The target is a dinitrogenase iron-molybdenum cofactor biosynthesis domain-containing protein from Desulfurococcus mucosus.

Target sequence: MKYVLITVRDDEVSSFEAAEKLLVYDVEEGRPVKSLGRPVTPDLLEDVVEEYDAWVLFTRGITRENREPVEEAGIKIVETRAGSVVDVVKEFFTW

Starting nanobody, numbered sequentially along the chain: QVQLQESGGGSVQAGGSLKLSCAASGRTDGITVMGWFRQAPGQDREFVATINVGGGTEYADSVKGRFTISRDNAKNTGYLQMNSLKPEDTAVYYCAAKQIDFSRGYSTYYYWGQGTQVTVSS

The two are predicted to dock like this:
Amino acid sequence: MKYVLITVRDDEVSSFEAAEKLLVYDVEEGRPVKSLGRPVTPDLLEDVVEEYDAWVLFTRGITRENREPVEEAGIKIVETRAGSVVDVVKEFFTW
Amino acid sequence: QVQLQESGGGSVQAGGSLKLSCAASGRTDGITVMGWFRQAPGQDREFVATINVGGGTEYADSVKGRFTISRDNAKNTGYLQMNSLKPEDTAVYYCAAKQIDFSRGYSTYYYWGQGTQVTVSS
Repeated sequence: MKYVLITVRDDEVSSFEAAEKLLVYDVEEGRPVKSLGRPVTPDLLEDVVEEYDAWVLFTRGITRENREPVEEAGIKIVETRAGSVVDVVKEFFTW
Repeated sequence: QVQLQESGGGSVQAGGSLKLSCAASGRTDGITVMGWFRQAPGQDREFVATINVGGGTEYADSVKGRFTISRDNAKNTGYLQMNSLKPEDTAVYYCAAKQIDFSRGYSTYYYWGQGTQVTVSS
């Protein structure tokens, strides 16, 4: 798992429904490698899973309606209170 | 539950090398960080090195350039190659792991091994 997914708005972690961008984040290098624009949809996530082998999504929250298709795409959803992408990395991928 | 078992400790003369191993067993899915910490008698446990599931590493300044952490994700095993060992490296070395467990939602767990003694003599 080199790449993870993060929903963002205004350069901060957002809910899935409020997201302006989906980041593909490289946990080894500690930087985003791709930023995909609006709308952030379950279909967009399917494409990213195949291209990057990225199957963990960090988000502030997600509705039941959107959770089902995201999970059907093989993505594990992690709901976090982290405000920034750096805080997500610190919380989950550093000691 | 995850269990961590260290191996590879022992005695060596200064300038020598040792390789520590840490085998993780049990429900090992979601281990995002493996690491090594050490504790000399009468001192606090100190950070040595970590490696995340993506391959990113961090090292304590005192071991940079001498120690190399690595990980075999297929075997759920972490390694610490220790070169140019000094008497100051004498300690019990503990393997550690951080896990995101997706069972019934998600939770973050921390695990520690029992430790393996490393002794470096002059």

All structures and binding outcomes described here come from prediction, and none has been measured.

The first candidate introduces G30S into the starting nanobody, which serves as the template until a better design replaces it. Gly30 lies in CDR1 and has no stable contact with the target. Binding under G30S is predicted to be preserved. Ser30 also stays clear of the target, which probably explains the tolerance. A hydrogen bond appears elsewhere, between binder Tyr106 and target Glu91, but brings no evident benefit, and the template is unchanged.

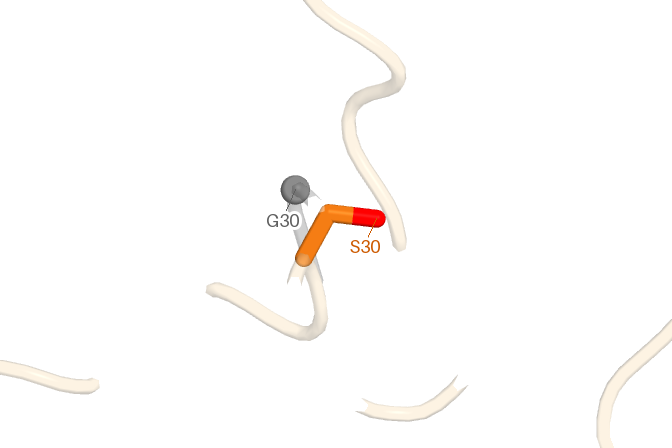
G30S, with no target residue near enough to draw; close-ups show the old side chain in gray, the new one in orange and target residues in blue. In every panel, a dashed line is a polar contact in that particular model; the text follows the consensus of the predictions, so the two can differ.

N52I alters a CDR2 asparagine that hydrogen-bonds to the backbone of target Val27 and Phe93. The predicted result is a large loss of binding relative to the template. The complex cannot be modelled reliably, so no new contacts can be assigned. Isoleucine is similar in size to asparagine but lacks its amide, which suggests that these polar links to two distant stretches of the target chain help position the nanobody.

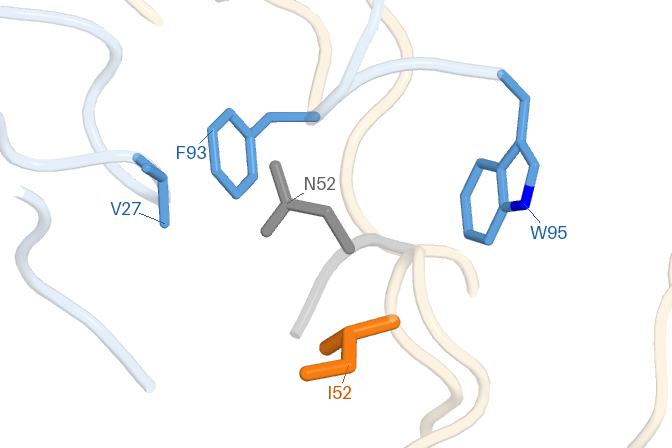
N52I with target Val27, Phe93 and Trp95.

Next to that asparagine, V53E replaces a valine that rests against target Met1 and Phe93. The model indicates essentially unaltered binding. Glu53 keeps the Met1 contact and gives up Phe93, while binder Gly54 gains a backbone-to-backbone hydrogen bond with Met1. The position may be exposed enough to accommodate a charge, or the new bond may offset the lost contact. Val53 is retained.

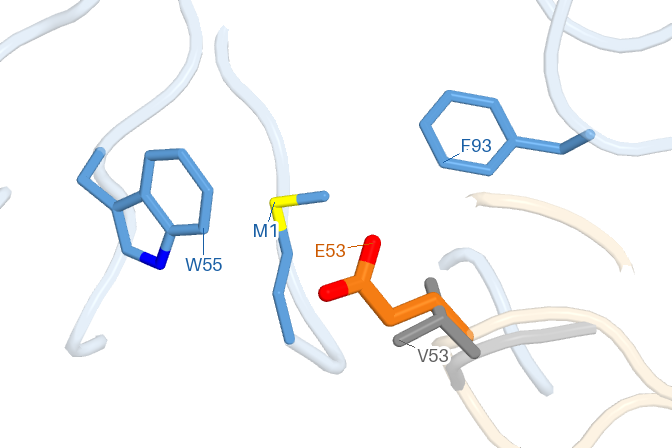
V53E with target Met1, Trp55 and Phe93.

G54N adds a side chain to a CDR2 glycine that only grazes target Met1, Lys2, Val27 and Glu28. In this variant, predicted recognition of the target is intact. Asn54 lies against Glu28 and hydrogen-bonds to the Val27 backbone, while binder Asn52 loses its own bond to Val27. One polar link seems to be exchanged for another, and the mutation is not adopted.

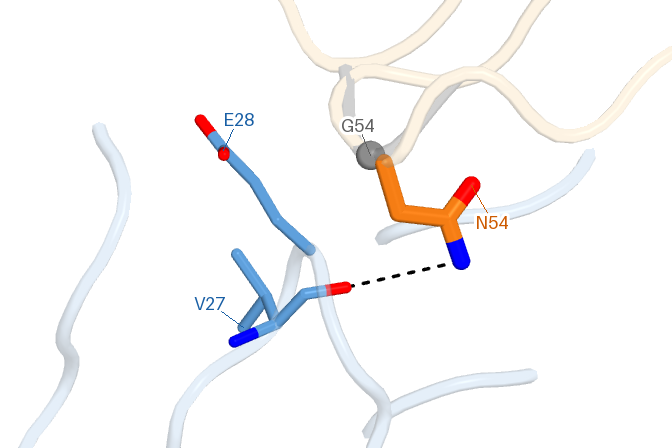
G54N with target Val27 and Glu28, the old binder superimposed on the new pose.

G54F places an aromatic ring at the same lightly contacting glycine. Binding under G54F is predicted to be impaired. Phe54 reaches target Met1, Lys2, Val27 and Phe93, but the bond from binder Asn52 to Val27 disappears, this time without a substitute. The ring probably crowds the approach of CDR2 at a cost that its added contacts do not repay. The template keeps Gly54.

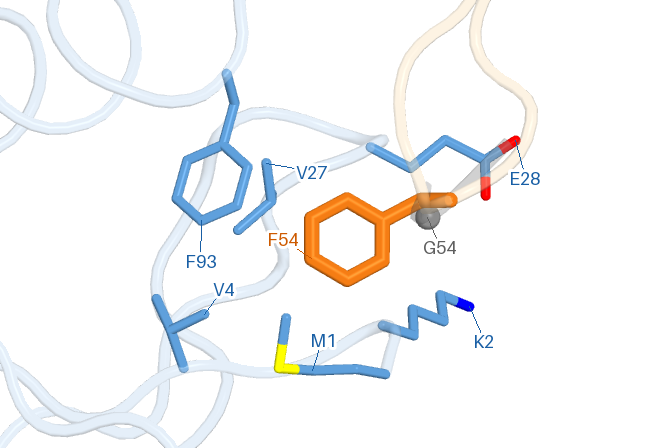
G54F with target Met1, Lys2, Val4, Val27, Glu28 and Phe93.

G54D puts a short acidic side chain on that glycine, close to target Val27 and Glu28. When binding is modelled, the result is parity with the template. Asp54 contacts Glu28 despite their like charges. Binder Asn52 loses both backbone hydrogen bonds and Val53 leaves target Phe93, whereas binder Thr32 and Ile100 gain contacts with target Phe92 and Val78, respectively. These gains may compensate, and the result shows that the Asn52 bonds alone cannot account for the large effect of N52I. The template stands.

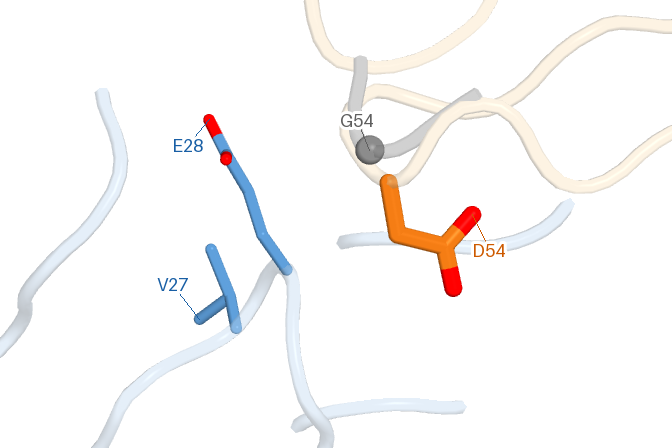
G54D with target Val27 and Glu28, the old binder superimposed on the new pose.

In CDR1, T32W replaces a threonine that hydrogen-bonds to the backbone of target Phe92 and touches Phe93. The model returns impaired binding. Trp32 contacts Met1 and Phe93 but does not reproduce the hydrogen bond, and binder Val53 loses its contact with Phe93. A small hydroxyl-bearing residue seems to suit this end of the target helix better than a bulky indole, and Thr32 stays.

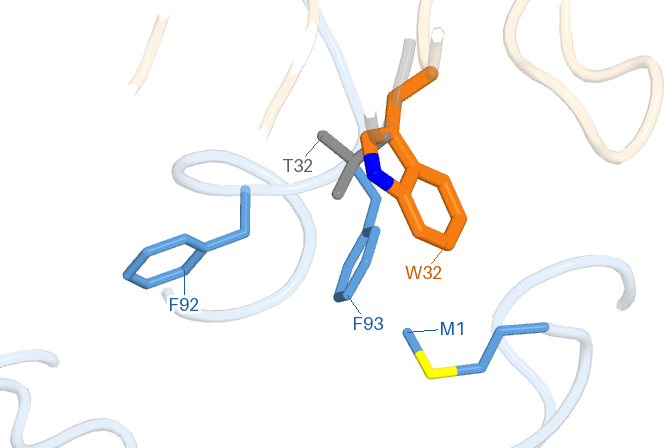
T32W with target Met1, Phe92 and Phe93.

V53I adds one carbon to the CDR2 valine that meets target Met1 and Phe93. Recognition of the target is predicted to be better, and this candidate becomes the template. Ile53 sits against Phe93, with no steady Met1 contact in this model, and binder Tyr106 gains a hydrogen bond to target Glu91. That bond also appeared with G30S without benefit. A closer hydrophobic fit to Phe93 is plausible, although the contacts do not establish it.

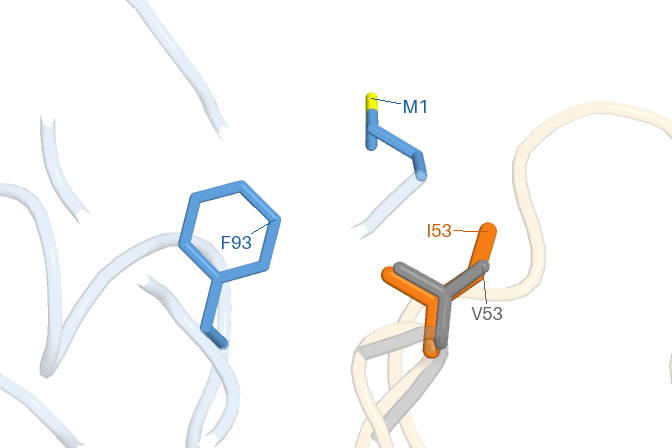
V53I with target Met1 and Phe93.

V33L also adds one carbon, here to a CDR1 valine nestled against the target's last residues, Phe93, Thr94 and Trp95. Binding under V33L is predicted to be severely impaired. Leu33 touches the same residues, and binder Thr50 gains a hydrogen bond to Trp95. However, binder Asn52 loses both its hydrogen bond and its close contact with Phe93, and framework Trp112 separates from Trp95. The longer, differently branched side chain probably displaces the target's C-terminus from a snug seat. Val33 is kept.

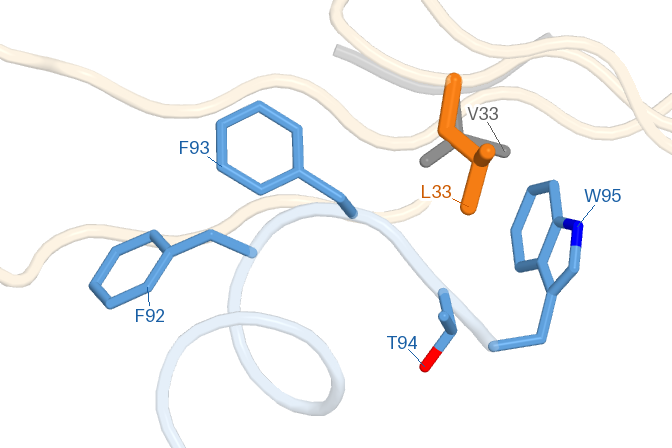
V33L with target Phe92, Phe93, Thr94 and Trp95.

S107R changes a CDR3 serine that makes no lasting contact with the target. The computed result is binding on a par with the template. Arg107 finds no partner either, and a contact between binder Thr50 and target Trp95 lapses without apparent cost. The added charge presumably stays in solvent, and it is not carried forward.

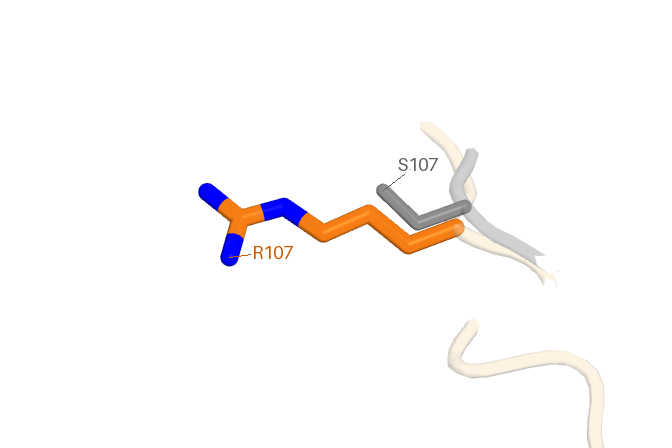
S107R, with no target residue near enough to draw.

G56A adds a methyl group to a CDR2 glycine that lies at the edge of contact with target Val27 and Glu28. The model indicates improved binding, and Ala56 joins Ile53 in the template. The methyl rests against Glu28, although binder Asn52 loses its nonpolar contact with target Phe93. Alanine may fill a small gap beside the target loop, and it may also make CDR2 less flexible than glycine does.

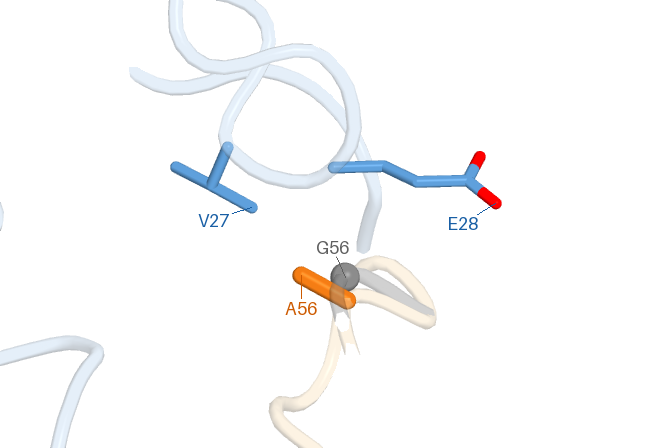
G56A with target Val27 and Glu28.

D101N removes the charge from a CDR3 aspartate that has no persistent target contact. In this variant, predicted recognition is unchanged. Asn101 likewise remains unengaged, so the charge appears to matter little, even though the flanking Ile100 and Phe102 belong to the interface. Asp101 remains in the template.

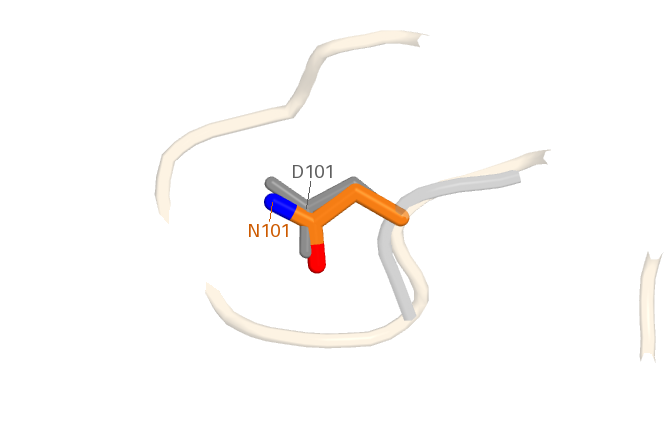
D101N, with no target residue near enough to draw.

A56I enlarges the CDR2 alanine that now contacts target Glu28. Binding under A56I is predicted to be weakened. Ile56 loses that contact and only brushes Val27, and binder Asn52 no longer hydrogen-bonds to the Val27 backbone. Taken with G56A, this suggests room for a methyl group but not for a larger branched side chain, which may push the two loops apart. The template keeps Ala56.

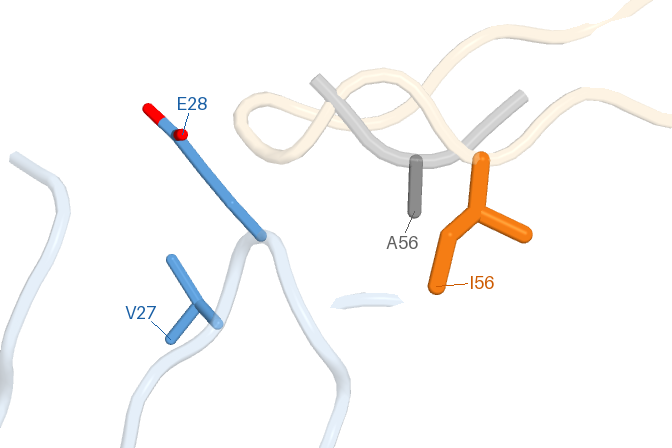
A56I with target Val27 and Glu28.

A96I makes the same substitution at the base of CDR3, where the alanine touches target Trp95. The predicted result is a gain in binding over the template, and the mutation is carried forward with Ile53 and Ala56. Ile96 remains against Trp95, and binder Ile53 gains a contact with target Trp55. Binder Thr50 and Phe102 lose contacts with target Trp95 and Val56, respectively. The larger aliphatic group probably fills spare room around the terminal indole.

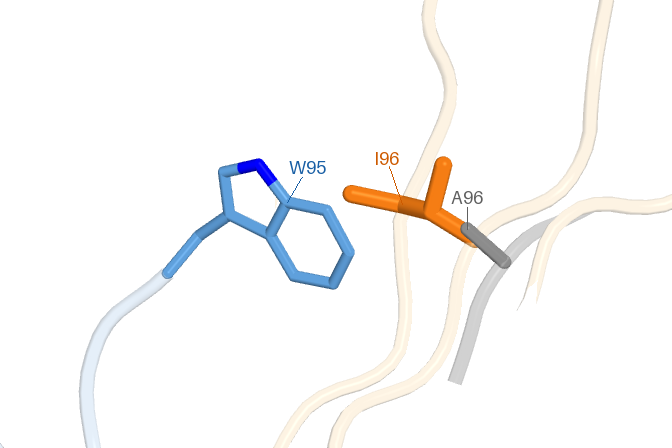
A96I with target Trp95.

On this template, G54H revisits the CDR2 glycine that skims target Met1, Lys2, Val27 and Glu28. The model returns strongly impaired binding. The nanobody shifts, and His54 hydrogen-bonds to the backbone of target Val27, Glu28 and Gly30 while touching Glu29 and Phe93. Binder Asn52 and Phe102 gain contacts with target Phe93 and Met1, but Asn52 loses its bond to Val27 and binder Ile53 leaves target Met1 and Trp55. Binder Asp29 also comes near the like-charged target Glu28. The ring seems to fit only by disturbing its surroundings, and the mutation is dropped.

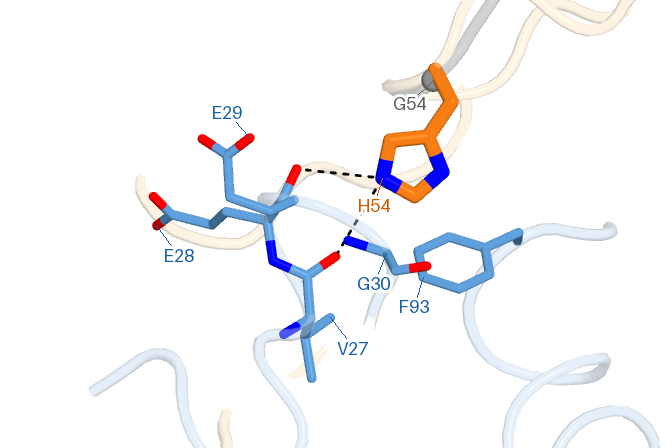
G54H with target Val27, Glu28, Glu29, Gly30 and Phe93, the old binder superimposed on the new pose.

G54W substitutes the largest side chain for the same marginally contacting glycine. Predicted recognition of the target is much poorer. Trp54 spreads across target Met1, Lys2, Val27, Glu28 and Phe93 and hydrogen-bonds to the Met1 backbone. Again, binder Asn52 loses its bond to Val27, and Ile53 loses target Met1 and Trp55. The indole apparently makes its contacts at the expense of its neighbors, so Gly54 stays.

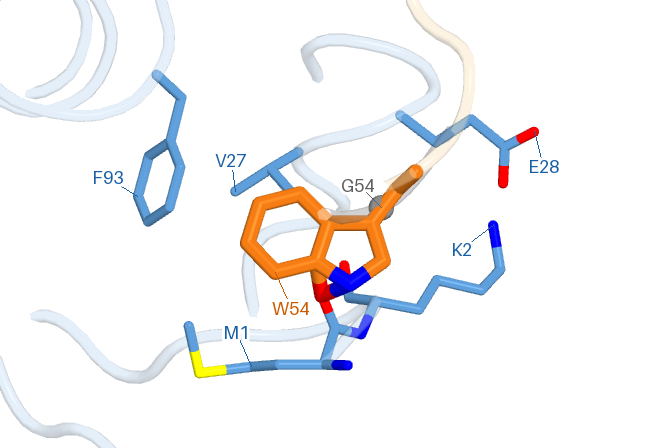
G54W with target Met1, Lys2, Val27, Glu28 and Phe93.

G54Y introduces a phenolic ring where Gly54 lightly meets the target's N-terminus and its Val27–Glu28 loop. Binding under G54Y is predicted to be greatly reduced. Tyr54 contacts target Met1, Val27 and Phe93, and binder Tyr106 gains a contact with target Val78, but Asn52 and Ile53 suffer the same losses as with tryptophan. Crowding is again the likely cause, and the template is unchanged.

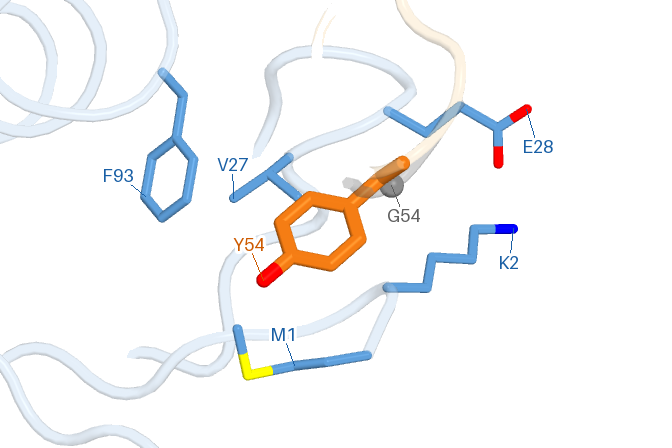
G54Y with target Met1, Lys2, Val27, Glu28 and Phe93.

G54R gives this glycine, in glancing contact with target Glu28 and nearby residues, a long basic side chain. The modelled result is a large loss of binding relative to the template. The nanobody moves, and Arg54 lies against target Gly30 and Phe93 without forming a salt bridge to Glu28 or Glu29. Binder Phe102 gains contacts with target Met1, Trp55 and Val56, but the links from binder Asn52 to Val27, Ile53 to Trp55 and Ala56 to Glu28 are lost. Gly54 is retained. Size best explains the series at this position, although the tolerated asparagine and aspartate were examined only on the starting template.

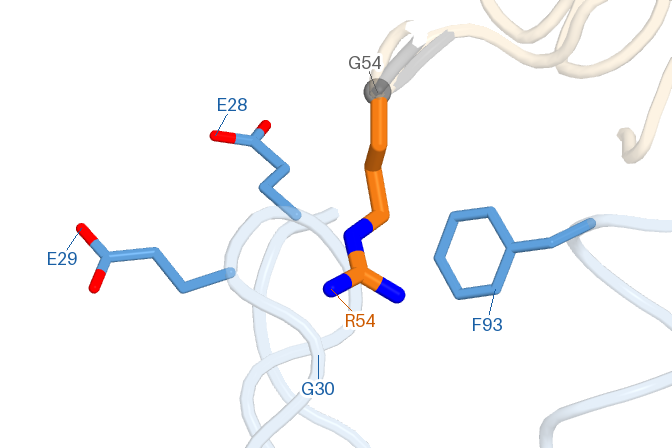
G54R with target Glu28, Glu29, Gly30 and Phe93, the old binder superimposed on the new pose.

I53V restores the original valine in place of an isoleucine that now contacts target Met1, Trp55 and Phe93. The model indicates about the same binding. Val53 keeps Met1 and Phe93 but does not reach Trp55, and binder Tyr106 loses its backbone-to-backbone hydrogen bond with target Glu79. The earlier advantage of isoleucine is thus not evident once Ala56 and Ile96 are present, and it may depend on context. The template keeps Ile53.

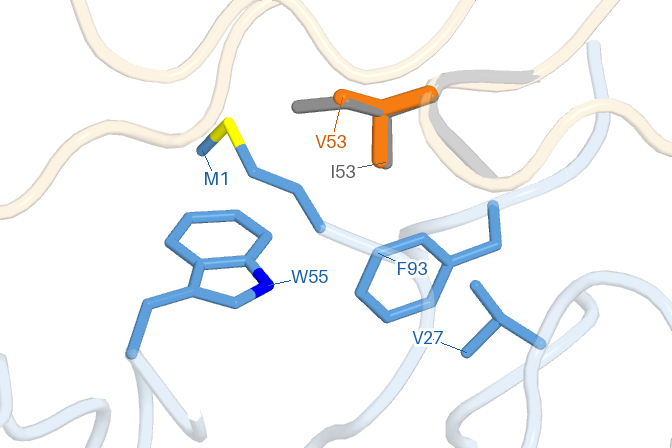
I53V with target Met1, Val27, Trp55 and Phe93.

The best design overall carries V53I, G56A and A96I. It is predicted to bind far better than the starting nanobody, and its interface is modelled with confidence.

Final sequence: QVQLQESGGGSVQAGGSLKLSCAASGRTDGITVMGWFRQAPGQDREFVATINIGGATEYADSVKGRFTISRDNAKNTGYLQMNSLKPEDTAVYYCIAKQIDFSRGYSTYYYWGQGTQVTVSS

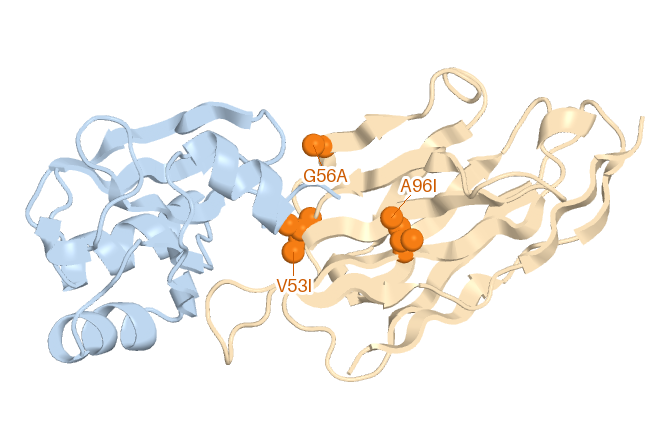
The final complex, with the target in pale blue, the binder in pale orange and the side chains that differ from the start as orange spheres.

The predictions favor a binder that encloses the target's C-terminus, from Glu91 to Trp95. Target Trp95 is surrounded by binder Val33, Phe37, Ile96, Lys98, Tyr110 and Trp112, and the shape of this largely hydrophobic pocket matters: isoleucine is preferred to alanine at 96, whereas valine is strongly preferred to leucine at 33. Target Phe93 is met by binder Thr32, Val33 and Ile53, and target Phe92 by Ile100 and Thr108. Polar side chains secure the target backbone, with Thr32 bonding to Phe92, Asn52 to Val27 and Phe93, and Lys98 to Glu91 and Thr94. The models favor keeping threonine at 32 and especially asparagine at 52.

Along the target strand, binder Phe102 lies against Lys76 and Val78, Tyr106 pairs with the Glu79 backbone and touches Thr80, and Asp29 forms a salt bridge with Lys76. None of these binder residues was mutated, so their importance is inferred from structure alone.

Beside the target's N-terminus and Val27–Glu28 loop, the predictions favor compact CDR2 residues: isoleucine or valine at the fairly permissive position 53, glycine or a short polar residue at 54, and alanine at 56. They argue against rings or arginine at 54, isoleucine at 52 or 56, and tryptophan at 32, while the changes tried at the non-contacting positions 30, 101 and 107 offer no gain. Small additions that fill existing space are favored over bulky ones that make new contacts by displacing their neighbors.